Nanobody variants against a Bacteroidota sorting domain protein

The target is a secretion system C-terminal sorting domain-containing protein from unclassified Bacteroidota.

Target sequence: MTDPCFNYTGVEENVSGTEDFSIFPNPTNGIFLIKSNNGINEIKIYNVLGEKIYKIKDCKQMKSIEINLSYYPKGVYFVKINDNNKIYTQKILIK

Starting nanobody, numbered sequentially like the target: EVQLVESGGGVVQPGGSLRLSCVASRIDFRERIFAWYRQTPGNQRDWLATIQTGSQTYYADSVKGRFTVSRDNAKNTVYLQMNSLRPEDTALYYCRDILDDYWGQGTLVTVSS

Modelled complex:
């Protein structure tokens, strides 16, 4: 697995909305983008069994990170994101 | 600090039912994802069920149809309703806040005639 903390799409946007945090596409084939207006410091991903299957630290407050979980079983996963001020959680479906 | 306290364990005959409770404190309960596990001596903890923030549930095949996980956000409590209990369900049962890795102390369930 590559380390996606250094990964960017080349387009910077700060769309309006409080605490903007998005993960797309969802559902996904296993490849998805995490975007945050506040920046991203740490990402942890868990399966429904509560096992941590993916972890990235020290993302240097990147606002956009691409994740590839295409090697993992299809199903529901929980994404936990830390921007040094708040922790956010979102469900993602890999189909 | 976050505390999870399980209760409701006990001794029950095969075919019986028990409802376990897991009371959470010092936590934004509505935003958390909880799971139940069980453990027999000498073995790893086995995952049983998960309930997410929107009350969507997931079950291990070994308990599907017999166990039901639920939550009451007003009481900061997660429940595990266990029906049609079997001797192999004898174990120490734990609840867990899976994303922050908080565990309760466990409650013992013994299924014996």
């Amino acid at each position: 697995m590559t380390d996606p903390c250094f990964n960017y799409t080349g387009v910077e946007e700060n769309v309006s909305g409080t605490e903007d945090f998005s993960i797309f596409p969802n559902p996904t084939n296993g490849i998805f983008l995490i975007k945050s207006n506040n920046g991203i410091n740490e990402i942890k991903i868990y399966n429904v069994l509560g096992e941590k299957i993916y972890k990235i630290k020290d993302c240097k407050q990147m606002k956009s990170i691409e994740i590839n979980l295409s090697y993992y079983p299809k199903g529901v996963y929980f994404v936990k994101i830390n921007d040094n001020n708040k922790i956010y959680t979102q469900k993602i479906l890999i189909k | 600090e976050v505390q999870l306290v399980e209760s409701g364990g006990g001794v029950v005959q095969p075919g019986g039912s028990l409802r376990l409770s897991c009371v959470a404190s010092r936590i934004d309960f509505r935003e958390r994802i909880f799971a139940w596990y069980r453990q027999t001596p000498g073995n790893q903890r086995d995952w049983l069920a998960t309930i997410q923030t929107g009350s969507q549930t997931y079950y291990a095949d070994s308990v599907k149809g017999r166990f039901t996980v639920s939550r009451d956000n007003a009481k900061n409590t997660v429940y595990l309703q266990m029906n049609s209990l079997r001797p192999e369900d004898t174990a120490l049962y734990y609840c867990r806040d899976i994303l922050d890795d908080y565990w309760g102390q466990g409650t013992l369930v013994t299924v014996s005639s």

All structures and outcomes here are computed rather than measured, with each effect judged at the interface of a predicted complex.

1. What happens when R96K puts lysine in place of arginine in the binder's CDR3? Prediction: Predicted affinity is much lower, so the starting design remains the incumbent, the best design so far. R96 donates a hydrogen bond to the backbone of G50, in a loop of the target, while the lysine variant cannot be placed reliably on the target. Since the positive charge is kept, the reach and shape of arginine's guanidinium group probably matter.

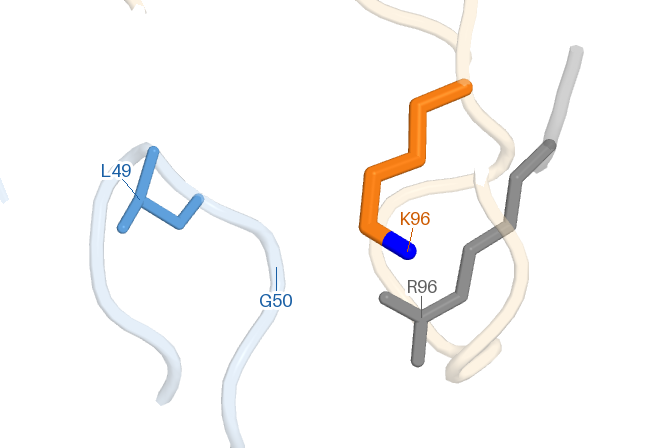
R96K beside target L49 and G50, with the old side chain in gray, the new one in orange and target residues in blue. Here and below, any dashes link polar atoms that lie close in one sampled model; only those that persist from model to model count as bonds in the text.

2. How does the binder respond to T50V in CDR2? Prediction: The variant is expected to be a much weaker binder than the incumbent and is dropped. T50 hydrogen-bonds to the backbone of V48 in the same target loop, and with valine no trustworthy complex emerges. Valine has nearly the shape of threonine but carries a methyl in place of the hydroxyl, which points to that hydrogen bond as the missing piece.

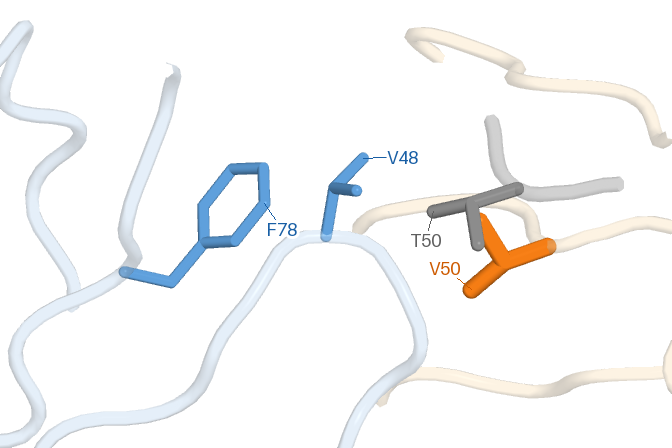
T50V with target V48 and F78.

3. What does G54E, which adds an acidic side chain to CDR2, do? Prediction: Predicted affinity increases, and this variant becomes the incumbent. Neither glycine nor glutamate makes a lasting contact with the target here, although binder L99 now also rests against target F78. The local contacts do not explain the gain, which might come from a change in the shape or charge of CDR2.

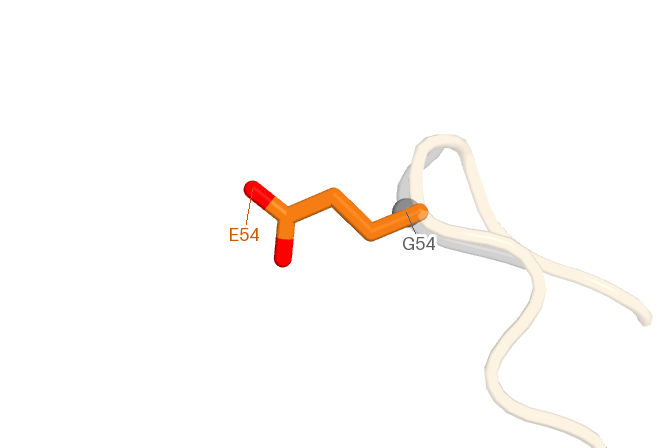
G54E, with no target residue near enough to be drawn.

4. What is the effect of I33F in CDR1? Prediction: The predicted effect is strongly negative, and the incumbent keeps I33. That isoleucine lies against F78, an aromatic residue on a target strand, whereas the phenylalanine variant has no dependable binding position. Both side chains are hydrophobic, so the likely difficulty is fitting a larger, rigid ring into the space.

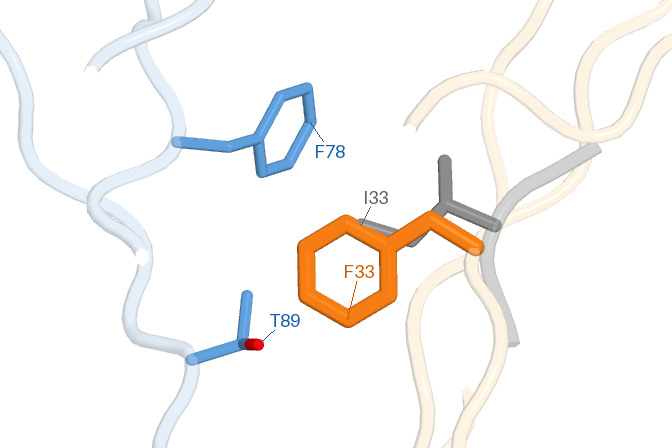
I33F with target F78 and T89.

5. How does L99W in CDR3 compare with the incumbent? Prediction: Predicted affinity is lower, so leucine stays. L99 touches target Y46, F78 and T89, and its backbone hydrogen-bonds to target K80. Tryptophan keeps those packing partners and spreads onto target V79 and K80, but the hydrogen bond disappears. Binder I98 also trades target F78 for Y46, while binder Y58 picks up F78. The bulky ring seems to gain coverage at the cost of how well CDR3 sits.

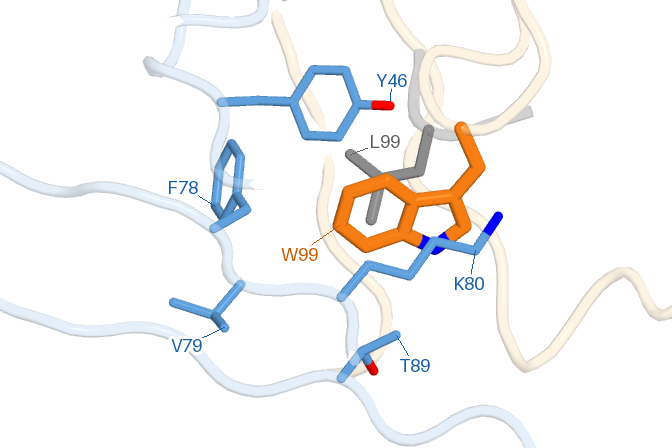
L99W with target Y46, F78, V79, K80 and T89.

6. What follows from Q52Y, which brings an aromatic ring into CDR2? Prediction: The edit is expected to help, and it joins G54E in the incumbent. Glutamine lies against target F78, and tyrosine keeps that contact while reaching target K91. Binder L99 meanwhile gains packing with target K80 and loses it with F78. A ring with a polar tip can suit both the hydrocarbon stem and the charged end of a lysine, which may account for the gain.

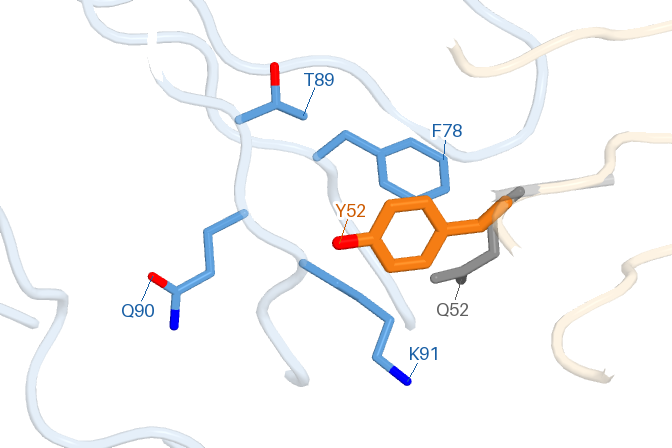
Q52Y with target F78, T89, Q90 and K91.

7. What happens when T50S removes a methyl group from CDR2? Prediction: Predicted affinity decreases, and the incumbent is unchanged. Serine preserves the hydrogen bond to the backbone of target V48, but loses the contact with target F78 that threonine makes in this incumbent. Binder I98 comes away from F78 too. The loss is milder than with valine, suggesting that the hydroxyl matters most and the methyl refines the fit.

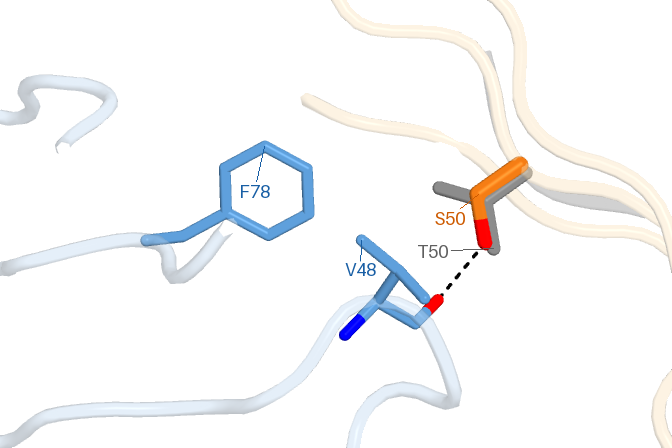
T50S with target V48 and F78.

8. How does the design fare with L99D in CDR3? Prediction: This edit is expected to hurt severely and is not kept. In the incumbent, L99 nestles against target Y46, K80 and T89, with backbone hydrogen bonds to Y46 and K80. The aspartate variant yields no convincing complex. Although an acid could in principle pair with K80, the site appears to need a hydrophobic side chain, and shielding a charge from water is costly.

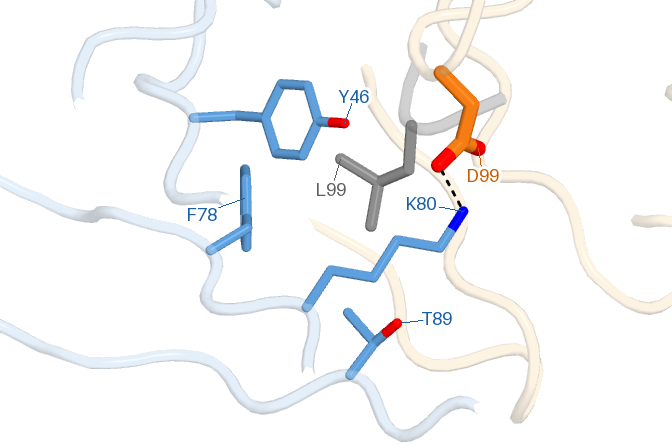
L99D with target Y46, F78, K80 and T89.

9. What does I98Y do at the neighbouring CDR3 position? Prediction: Predicted affinity falls sharply, so the incumbent retains I98. The isoleucine touches both G50 in the target's loop and F78 on one of its strands. With tyrosine, the binder's placement becomes uncertain. A compact aliphatic group probably fits this junction better than a long ring ending in a hydroxyl.

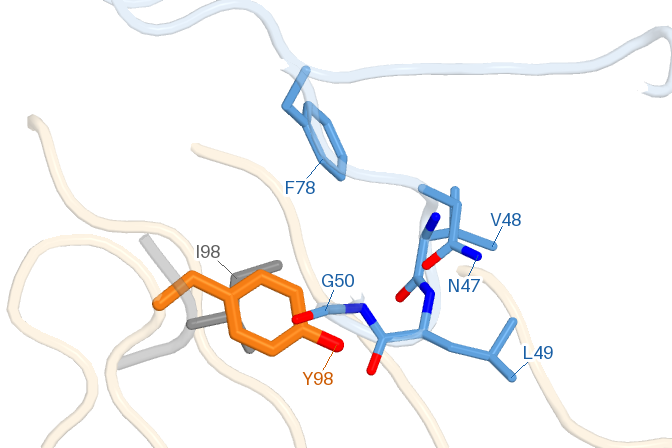
I98Y laid onto the earlier design's pose, with target N47, V48, L49, G50 and F78.

10. What comes of Y52W, an exchange of aromatic residues in CDR2? Prediction: The variant is expected to be a far weaker binder, and tyrosine stays. Tryptophan keeps tyrosine's contacts with target F78 and K91 and adds target T89 and Q90, so the contacts alone do not explain the loss. The larger ring may fit awkwardly, or the missing hydroxyl may matter beside the lysine.

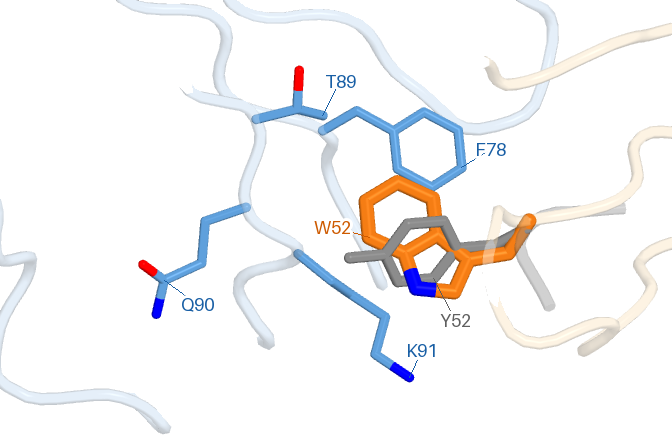
Y52W with target F78, T89, Q90 and K91.

11. How does R96S, which places a small polar residue in CDR3, turn out? Prediction: Predicted affinity is far lower than the incumbent's, and the edit is set aside. Arginine hydrogen-bonds to the backbone of target G50, while the serine variant has no well-defined bound arrangement. Serine can donate a hydrogen bond but is probably too short to make this one. Together with R96K, this suggests a need for arginine's particular geometry.

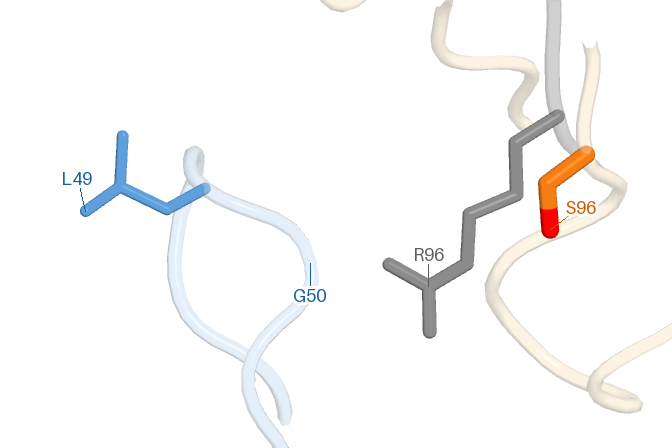
R96S with target L49 and G50.

12. What does T50V do now that CDR2 carries G54E and Q52Y? Prediction: The predicted effect is again strongly negative, and T50 remains. Here threonine both hydrogen-bonds to the backbone of target V48 and touches target F78. Valine could supply similar packing, yet the complex cannot be modelled with confidence. The nearby edits apparently do not make up for the lost hydroxyl.

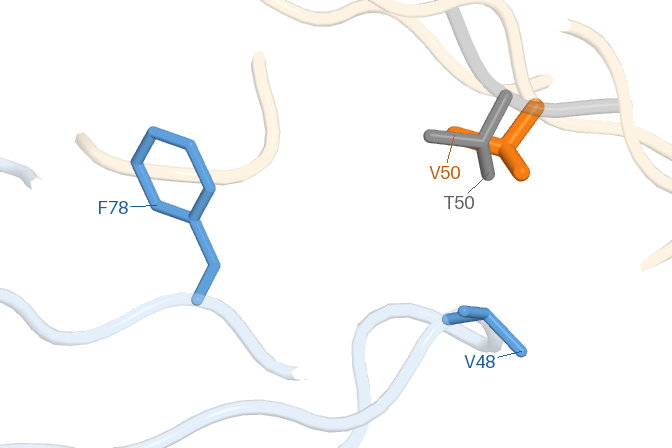
T50V in the later incumbent, with target V48 and F78.

13. What happens when I33A shortens a CDR1 side chain? Prediction: Predicted affinity decreases greatly, leaving the incumbent in place. I33 leans on target F78, and the alanine variant finds no reliable seat on the target. A lone methyl probably cannot reach the ring. With phenylalanine also disfavored, this position seems to call for a hydrophobic side chain of intermediate size.

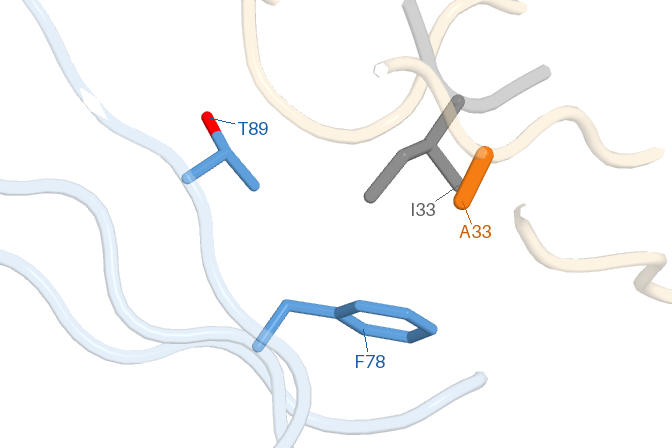
I33A with target F78 and T89.

14. How does Y52L, an aromatic-to-aliphatic edit in CDR2, affect the design? Prediction: It is expected to hurt a great deal and is dropped. Leucine still touches target F78 but lacks tyrosine's contact with target K91. Elsewhere, binder W47 loses its hydrogen bond to the backbone of target V48, binder I98 leaves target F78, and binder L99 loses its backbone hydrogen bond to target Y46. Hydrophobic contact at this position seems insufficient to keep the wider interface settled.

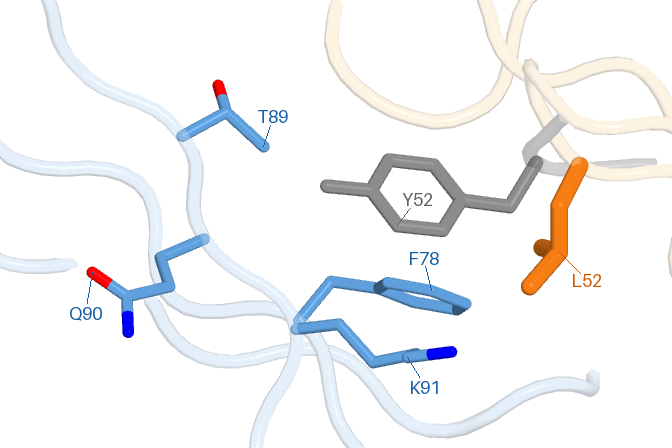
Y52L with target F78, T89, Q90 and K91.

15. What is the result of Y52F, which removes only the tyrosine's hydroxyl? Prediction: Predicted affinity is much lower, so the incumbent keeps Y52. Phenylalanine touches target F78 and K91 just as tyrosine does. Binder I98 shifts from target F78 to Y46, and binder L99 stops packing against target K80. These changes do not readily explain so large a loss. A polar oxygen near K91 may be valuable, although no hydrogen bond is seen from the tyrosine.

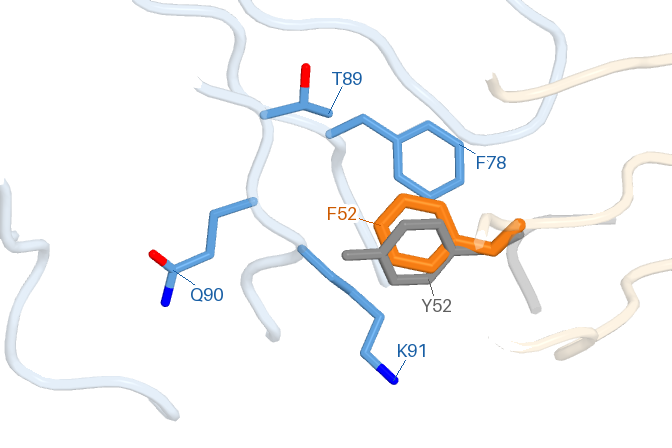
Y52F with target F78, T89, Q90 and K91.

16. What happens when L99G takes a side chain out of CDR3? Prediction: The result is expected to be a much weaker binder and is not carried forward. L99 packs against target Y46, K80 and T89 and bonds through its backbone to Y46 and K80. Glycine has the same backbone groups, yet no dependable complex appears. Leucine's side chain probably holds those groups in position, while glycine would leave a gap and a more flexible loop.

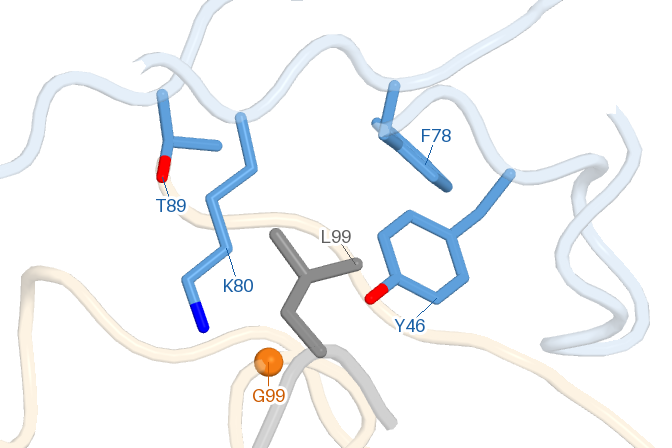
L99G laid onto the earlier design's pose, with target Y46, F78, K80 and T89.

17. How does L99I, a swap between isomers in CDR3, compare? Prediction: The predicted effect is large and negative, and leucine is retained. Leucine fits against target Y46, K80 and T89, but the isoleucine variant cannot be positioned with any certainty. Size and hydrophobicity hardly change, so shape is the likely cause. Branching next to the backbone may disturb both the packing and the backbone hydrogen bonds.

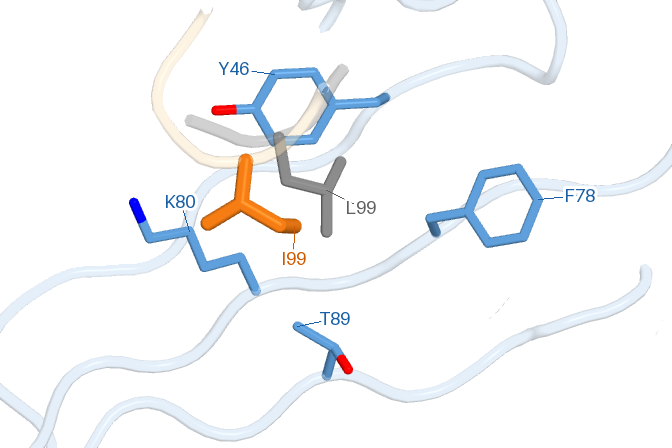
L99I with target Y46, F78, K80 and T89.

18. What do Y52D and Q56S do together in CDR2? Prediction: Predicted affinity is higher, and both edits enter the incumbent. D52 keeps the contact with target F78 and replaces tyrosine's packing against target K91 with a salt bridge. S56 hydrogen-bonds to K91, as Q56 does before the edit. Binder E54 now also forms a salt bridge to K91, and binder L99 regains target F78. Surrounding the lysine's positive charge with acidic and polar groups plausibly explains the gain, but this trial cannot divide the credit between the edits.

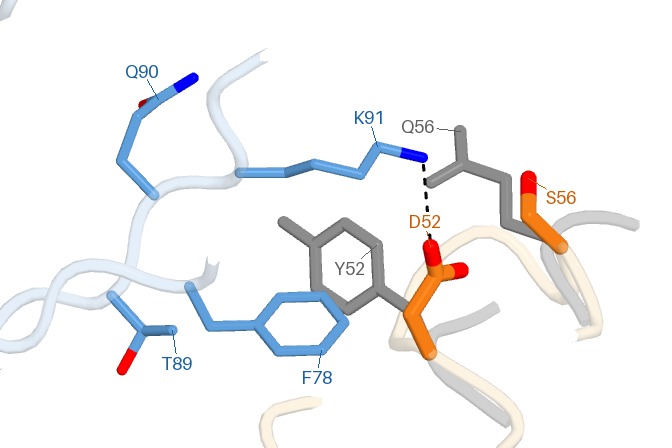
Y52D and Q56S with target F78, T89, Q90 and K91.

19. What happens when D52Q restores the starting residue at this CDR2 position, with S56 in place? Prediction: Predicted affinity decreases steeply, and the incumbent keeps D52. Glutamine still touches target F78 but cannot form the salt bridge to target K91. Binder E54 loses its salt bridge to K91 as well, and binder S56 loses its hydrogen bond. Aspartate therefore appears to hold the whole arrangement around the lysine together.

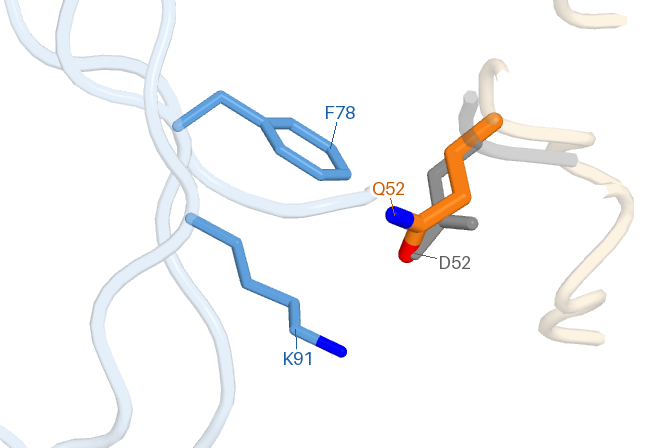
D52Q with target F78 and K91.

The best design overall is the incumbent from trial 18. It differs from the start by Q52D, G54E and Q56S, has a confidently modelled interface, and is expected to be a much stronger binder than the starting nanobody.

Final sequence: EVQLVESGGGVVQPGGSLRLSCVASRIDFRERIFAWYRQTPGNQRDWLATIDTESSTYYADSVKGRFTVSRDNAKNTVYLQMNSLRPEDTALYYCRDILDDYWGQGTLVTVSS

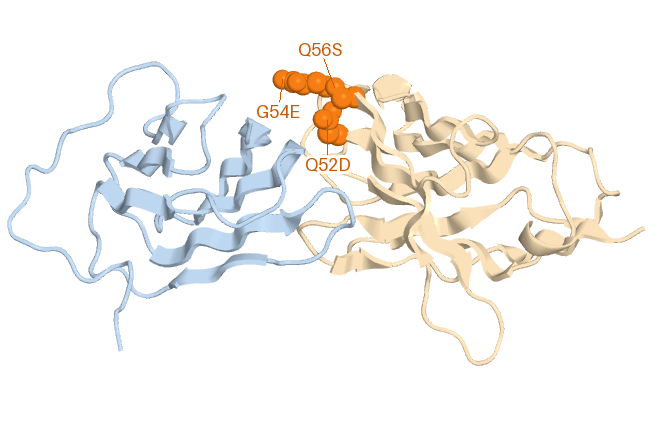
The whole final complex, with the target in pale blue, the binder in pale orange and the side chains that differ from the start as orange spheres.

What does this target want from a binder? The predictions favor closely fitted aliphatic side chains on the target strands around F78. Binder I33 and I98 meet that ring, and binder L99 covers target Y46, F78, K80 and T89 while its backbone hydrogen-bonds to K80.

Along the target loop from V48 to G50, they favor side chains that can hydrogen-bond to backbone, namely threonine at binder position 50 and arginine at 96. Binder Y37 also bonds to the backbone of target L49, binder W47 lies against target V48 and L49, and binder Y58 meets target V48 and V76. These aromatic positions are untested, as is binder D100, which forms a salt bridge with target K80.

At target K91, the predictions favor an acidic and polar cluster made of binder D52, E54 and S56. Tyrosine is a workable alternative at binder position 52, whereas glutamine, leucine, phenylalanine and tryptophan are disfavored.

The predictions argue against enlarging the hydrophobic residues at binder positions 33, 98 and 99, shrinking those at 33 and 99, or putting an acid at 99. Touching more of the target does not by itself raise predicted affinity, and even edits as conservative as R96K, T50V and L99I are expected to hurt greatly.